Target: DUF4440 domain-containing protein from Bacteroidota

Target sequence: MKLPGRNNMLLLGLTISLTASAQVSQESELYKTIVELDNTYFTAYNECDMATQAAMYSEDLEFYHDMGGLNTSKEQIIKSIEKNICGKVTRELVEGSVEVHEIPGFGAIEIGMHKFYNNQEPNVASKASKFITVWKNEDSNWKISRVISLHKN

Starting minibinder: GSIEVEVEVIKITLPPDASDEEAQAFFDEIRERVLSDEELEIITSRQPTPNVFMASVETKGGIDILIILALFKDEDGRWVLTIFFVIRIRN

Co-folded model of the target and the binder:
């Protein structure tokens, strides 16, 4: 896969400095904020609190499901969760798996691992899978801007 | 099949004397390179603020990428363009 702009940065004639960026420290306020937001959202998810989940979505939400399934309808996403998840599925975050990258002036990217349980088979978890959430900071009201769901295809 | 995700983050620090207009022009040029890249099919693109651009794209090889551009001053007052590539890889 070709990353746009990498080779072309040398064509701008600018004296620029390129560095790879590291995630924020797990002791940073940003990390703690994002982990707490993850917990708030998925507690609501696990308890079928649709109002809290809906309130945590930004108006520009994009949900990327499976093999490129894109859903931009907050209403459809909420209805799907209510129909297919509520009372049936429980999400568990893998302890210690979260990394956070700051998007300056916007918010943050959260990357982690989680598992799911069928509530009728609570002793059998899915394999852990990676997830990505893009959080938007709207004047200290953090909202989910993008979800990249990586559960089984 | 499983899906793996890789995140690549590139920070480009502009010269200390770059003006706000020069920094914005650099951001705009990188955005236009993403939008015009023949190797990418743009699924969605949005610019939620003047300094942040997001595009969900698919390569000709069928790889999905979320590209985020964020233009911001660091703690030293230098303009920095941060580029995120969030790559979904199927096995």
């Amino acid at each position: 896969m070709k990353l746009p702009g990498r080779n072309n940065m040398l064509l701008l004639g600018l004296t620029i400095s390129l560095t790879a960026s590291a995630q924020v420290s797990q002791e940073s306020e940003l990390y703690k904020t994002i982990v707490e937001l993850d917990n708030t959202y998925f507690t609501a998810y696990n308890e079928c609190d649709m109002a809290t989940q809906a309130a945590m979505y930004s108006e520009d939400l994009e949900f990327y499901h499976d093999m490129g399934g894109l859903n931009t309808s907050k209403e459809q996403i909420i209805k799907s969760i209510e129909k297919n998840i509520c009372g049936k599925v429980t999400r568990e975050l893998v302890e210690g798996s979260v990394e956070v990258h700051e998007i300056p002036g916007f918010g943050a990217i959260e990357i982690g691992m989680h598992k799911f349980y069928n509530n009728q088979e609570p002793n059998v978890a899915s394999k852990a899978s990676k997830f990505i959430t893009v959080w938007k900071n709207e004047d200290s009201n953090w909202k989910i801007s993008r979800v990249i769901s990586l559960h089984k295809n | 099949g499983s899906i793996e995700v890789e995140v690549e983050v590139i920070k480009i620090t502009l010269p200390p004397d770059a003006s706000d207009e020069e920094a914005q022009a650099f951001f705009d040029e990188i955005r236009e390179r993403v939008l015009s890249d023949e190797e990418l099919e743009i699924i969605t693109s949005r610019q939620p603020t003047p300094n942040v651009f997001m595009a969900s794209v698919e390569t000709k090889g069928g790889i999905d990428i979320l590209i985020i551009l964020a233009l911001f001053k660091d703690e030293d007052g230098r303009w920095v363009l941060t580029i995120f590539f969030v790559i979904r890889i199927r096995n």

All structures and binding outcomes here are computed predictions, not measurements.

## Step 1: F72->H

Binder F72, on strand 4, rests against target P104 and G105. Does F72->H make the association less stable?

Prediction: No, it becomes far more stable, and this variant is now the reference. H72 touches only P104, and the binder shifts. These contacts alone do not explain so large a gain.

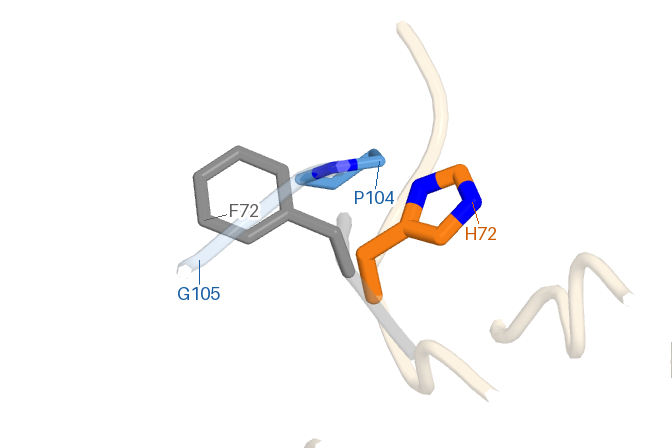
F72->H beside target P104 and G105, with the old side chain gray, the new one orange and target residues blue. These views use one predicted model apiece and draw its polar contacts as dashes; the text counts only contacts that most of the models share.

## Step 2: V5->I/I68->R

Binder V5, on strand 1, touches target K130 and I132, while I68, on strand 4, meets target I103. How does V5->I/I68->R affect recognition?

Prediction: Recognition suffers greatly, and the reference stays. No reliable bound arrangement emerges. A charge against a hydrophobic patch is a plausible cause, but neither substitution is tested alone.

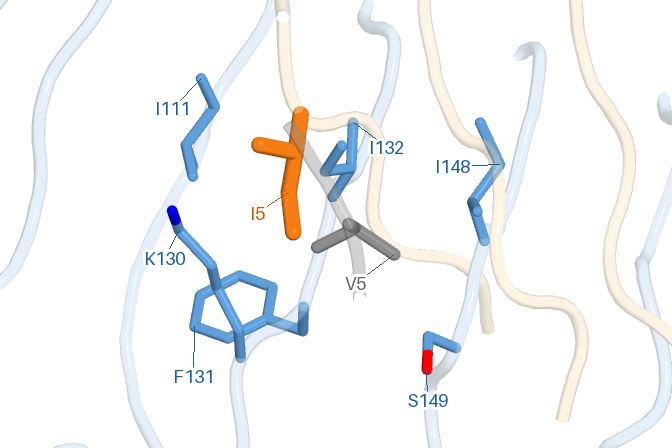
V5->I overlaid on the reference pose, near target I111, K130 and I132.

## Step 3: T44->R

Binder T44, on strand 2, hydrogen-bonds to target E62. How would you rate T44->R?

Prediction: Harmful to binding, most likely, so threonine stays. Arginine forms a salt bridge with E62, but the binder moves and strand 1 loses backbone bonds to target T15 and S17, gaining one to T19. That disruption may outweigh the charge pair.

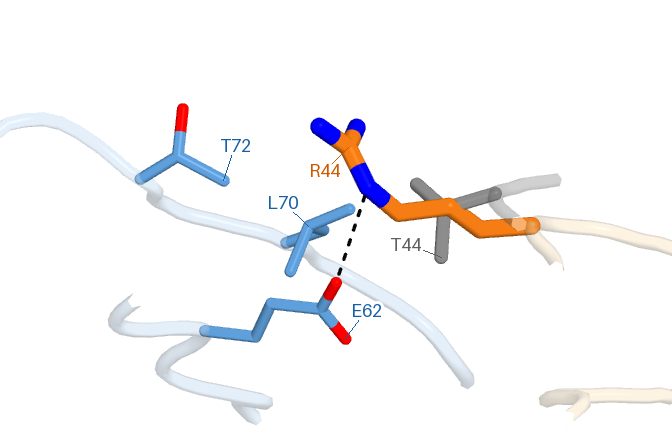
T44->R near target E62, L70 and T72.

## Step 4: K11->N/I68->M

Binder K11, on strand 1, pairs backbone to backbone with target S17, and binder I68 touches target I103. Does K11->N/I68->M destabilise the association?

Prediction: Yes, severely, and both are dropped. M68 reaches target I103, I109 and V134, but N11 pairs with target T19, and neighbouring contacts with target L14, T15 and L18 vanish. Altered strand pairing may be the cost, whichever substitution causes it.

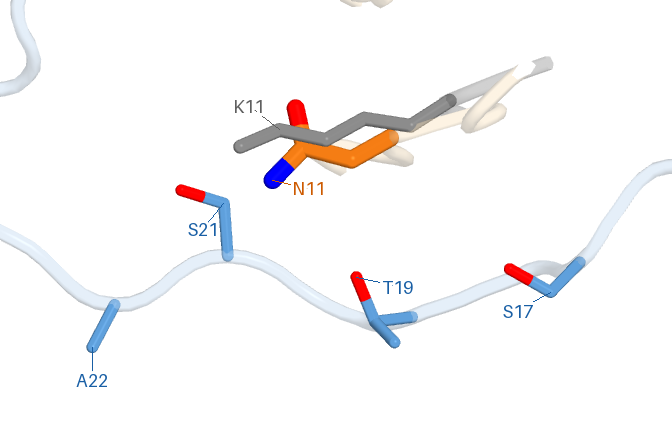
K11->N near target S17, T19 and S21.

## Step 5: K11->T/R46->K

Binder K11 pairs with target S17. On strand 2, binder R46 touches target D60, close to the target's own R46. What does K11->T/R46->K do to recognition?

Prediction: Recognition suffers, so neither is kept. T11 retains the backbone bond and K46 still touches D60, leaving no obvious explanation.

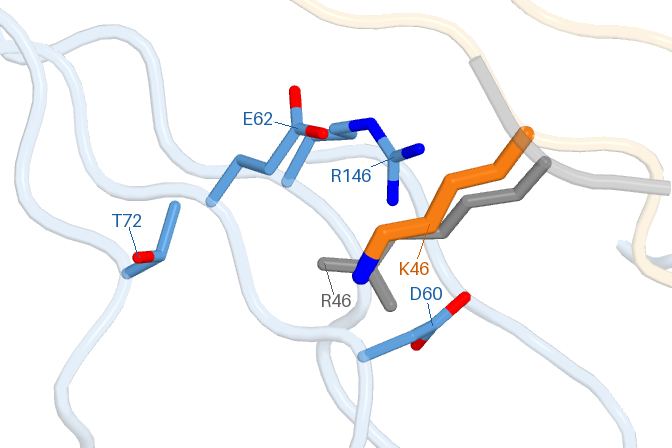
Binder R46->K near target D60, E62 and R46.

## Step 6: R88->I

Binder R88, on strand 5, hydrogen-bonds to the backbone of target D66 and touches target I148. Is R88->I beneficial, harmful or neutral for binding?

Prediction: Neutral, most likely, and the reference stands. In a shifted pose, isoleucine lies against target I132 and L150, perhaps trading a polar contact for comparable hydrophobic ones.

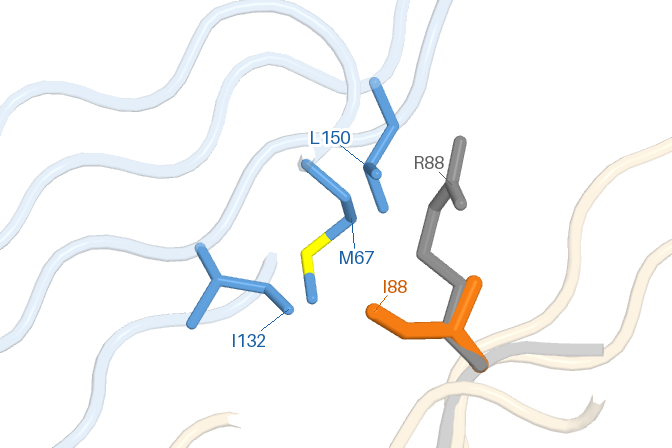
R88->I near target M67, I132 and L150, with the old binder overlaid on the new pose.

## Step 7: R46->S

Binder R46 sits against target D60, with the like charge of target R46 nearby. Does R46->S make the complex less stable?

Prediction: Yes, stability falls, so arginine stays. Serine hydrogen-bonds to target R46, while binder R88 loses its bond to target D66. A long, positive side chain beside D60 seems worth the nearby repulsion.

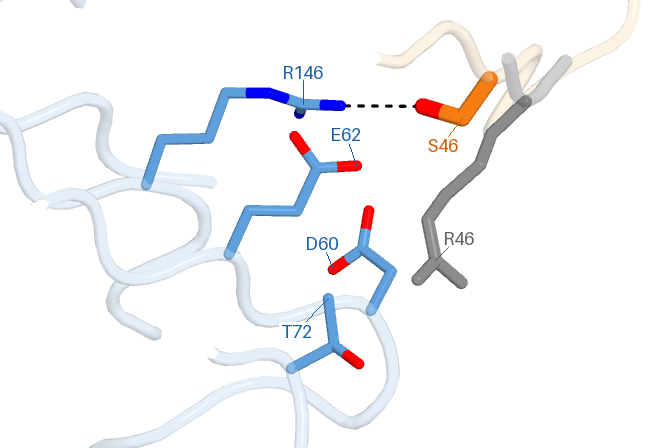
Binder R46->S near target D60, E62 and R46.

## Step 8: S56->L/D64->L

Binder S56, on strand 3, hydrogen-bonds to target E62 and Y64. Binder D64, on strand 4, has no lasting contact. How does recognition respond to S56->L/D64->L?

Prediction: Recognition improves, and both enter the reference. The pose shifts, and both leucines, along with binder I43, settle against target Y64. A hydrophobic cluster around that ring probably repays the lost hydrogen bonds, though neither leucine can be credited separately.

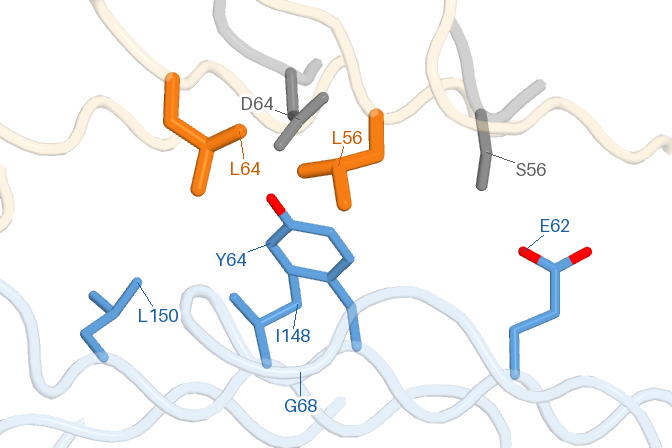
S56->L/D64->L near target E62, Y64 and I148.

## Step 9: V7->Q

Binder V7, on strand 1, lies against target S21 and H101. What rating would you give V7->Q?

Prediction: Probably harmful to binding, so valine remains. Glutamine hydrogen-bonds to target E99 and touches target I111, but gives up valine's packing, and binder T49 leaves target F106. The site appears to suit a compact nonpolar residue.

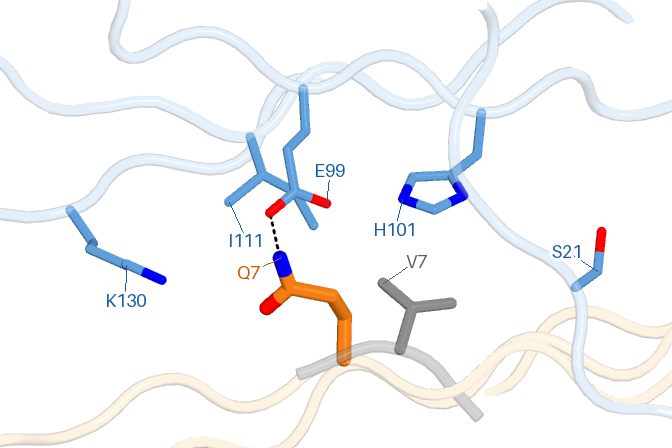
V7->Q near target S21, E99, H101 and I111.

## Step 10: P48->D

Binder P48, on strand 2, leans on target F106. Does P48->D weaken the association?

Prediction: No, it becomes more stable, giving a new reference. Aspartate keeps the F106 contact and forms a salt bridge with target R146, which likely outweighs repulsion from nearby target D60.

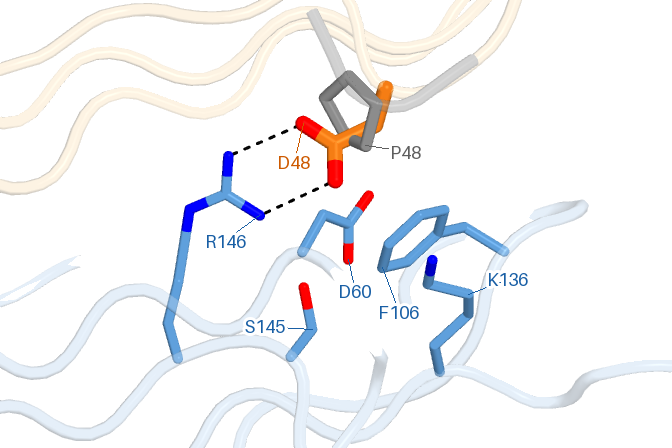
P48->D near target D60, F106 and R146.

## Step 11: I12->T/I30->V

Binder I12, on strand 1, touches target L14 and I16, while binder I30, in helix 1, makes no persistent contact. What is the effect of I12->T/I30->V on recognition?

Prediction: It looks essentially the same, and neither is adopted. T12 keeps both contacts, perhaps because it branches like isoleucine, and V30 remains unengaged.

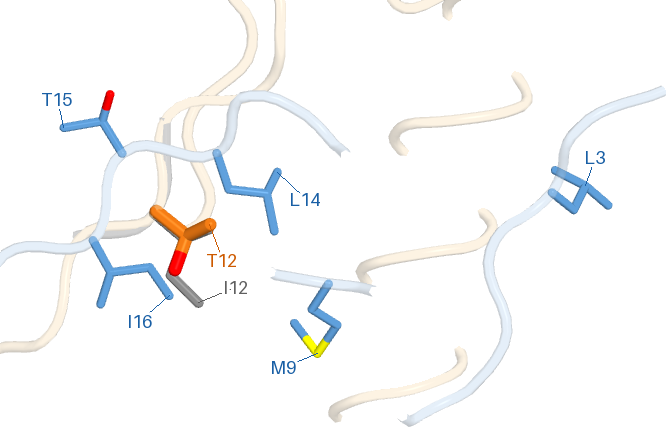
I12->T near target L14, T15 and I16.

## Step 12: V7->A/L14->E

Binder V7 meets target S21 and H101, and the binder's loop residue L14 touches target L14. How does V7->A/L14->E rate for binding?

Prediction: Probably neutral, leaving the reference unchanged. A7 loses S21 but keeps H101, and E14 still touches target L14. Alongside step 9, this suggests position 7 accepts a smaller side chain more readily than a longer, polar one.

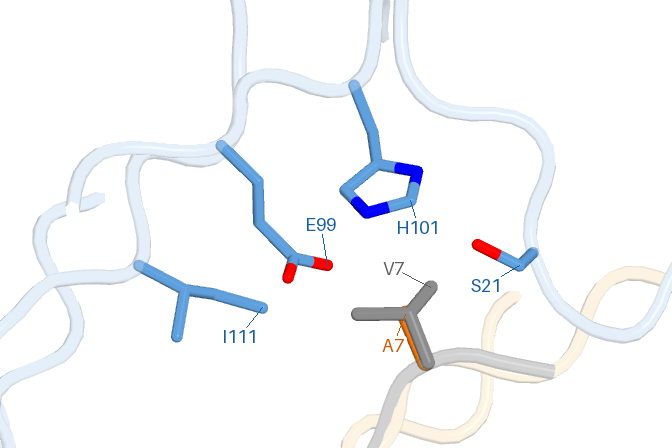
V7->A near target S21 and H101.

## Step 13: I3->F/H72->F

Binder I3, in a loop, touches target L150 and K152, and binder H72 meets target P104. Does I3->F/H72->F loosen the association?

Prediction: No, stability is about the same, and the reference holds. F3 keeps only L150, while F72 touches P104 and regains target G105. Undoing step 1 brings no net penalty here, so either F3 compensates or histidine's advantage depends on the surrounding design.

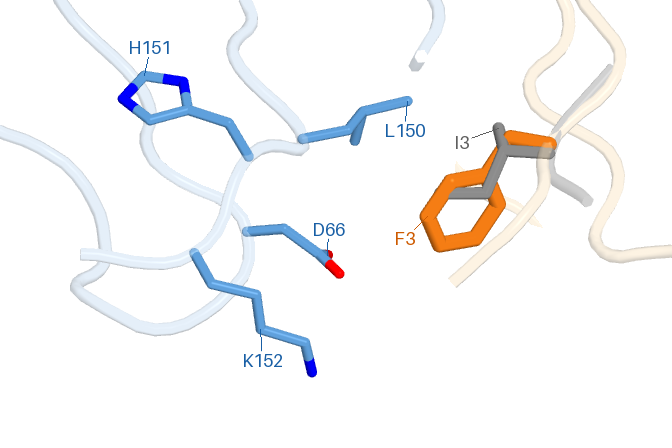
I3->F near target L150, H151 and K152.

## Step 14: D37->E/I65->L

Binder D37, in a loop, grazes target M1 and K2, and binder I65, on strand 4, has no regular target partner. How does D37->E/I65->L affect recognition?

Prediction: Recognition is essentially unchanged, and neither is retained. Neither new residue engages the target consistently, which probably explains this.

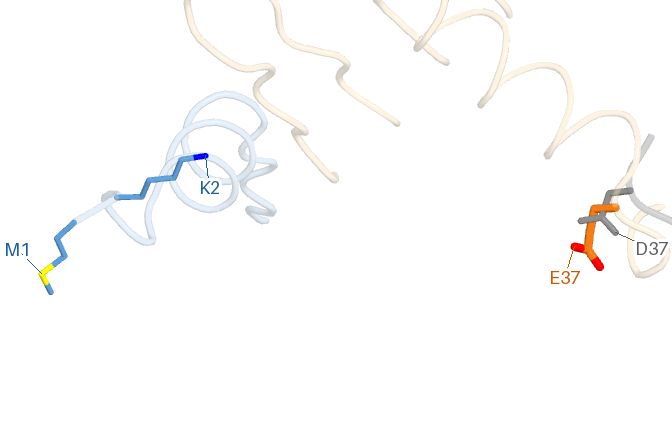
D37->E near target M1 and K2.

## Step 15: D37->Q

Binder D37 only brushes target M1 and K2. How would you judge D37->Q, which removes its charge?

Prediction: Neutral for binding, most likely, so aspartate stays. Glutamine finds no lasting partner, suggesting that charge matters little here.

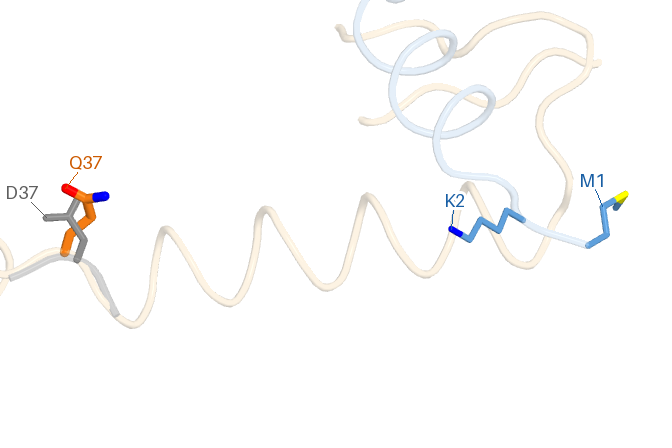
D37->Q near target M1 and K2.

## What this target wants

The best design carries P48->D/S56->L/D64->L/F72->H and is predicted to bind far better than the start.

Final sequence: GSIEVEVEVIKITLPPDASDEEAQAFFDEIRERVLSDEELEIITSRQDTPNVFMALVETKGGILILIILALHKDEDGRWVLTIFFVIRIRN

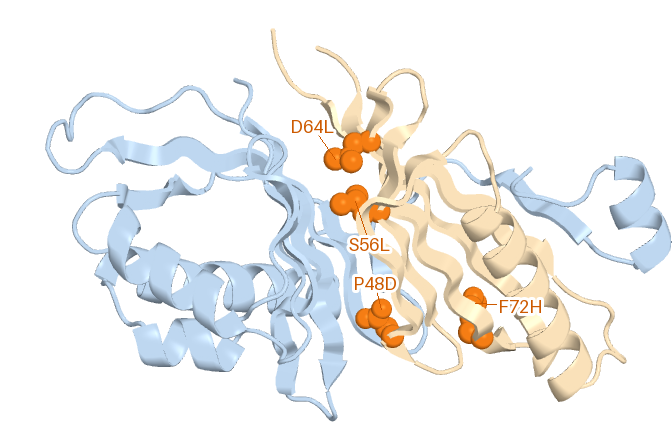
The final complex, with the target pale blue, the binder pale orange and side chains that differ from the start as orange spheres.

The predictions favor a binder whose first strand pairs through V9, K11 and T13 with the backbone of target T19, S17 and T15, with a compact nonpolar residue at binder position 7. Hydrophobic side chains carry much of the remaining interface: binder L56 and L64 on target Y64, binder V5 on target I111 and I132, and binder I68 and F84 on target I103 and I109. Histidine at binder position 72, beside target P104, is favored in at least one setting.

On strand 2, the predictions favor carefully placed polar groups: threonine at 44 for target E62, arginine at 46 for target D60 and E62, and aspartate at 48 for target R146. The target arginine beside binder position 46, written as target R46 in steps 5 and 7, is properly this same R146.

They argue against arginine at binder position 44, serine at 46, glutamine at 7 and changes that displace the strand pairing. Replacing I68 also looks risky, although it is only tried alongside other substitutions.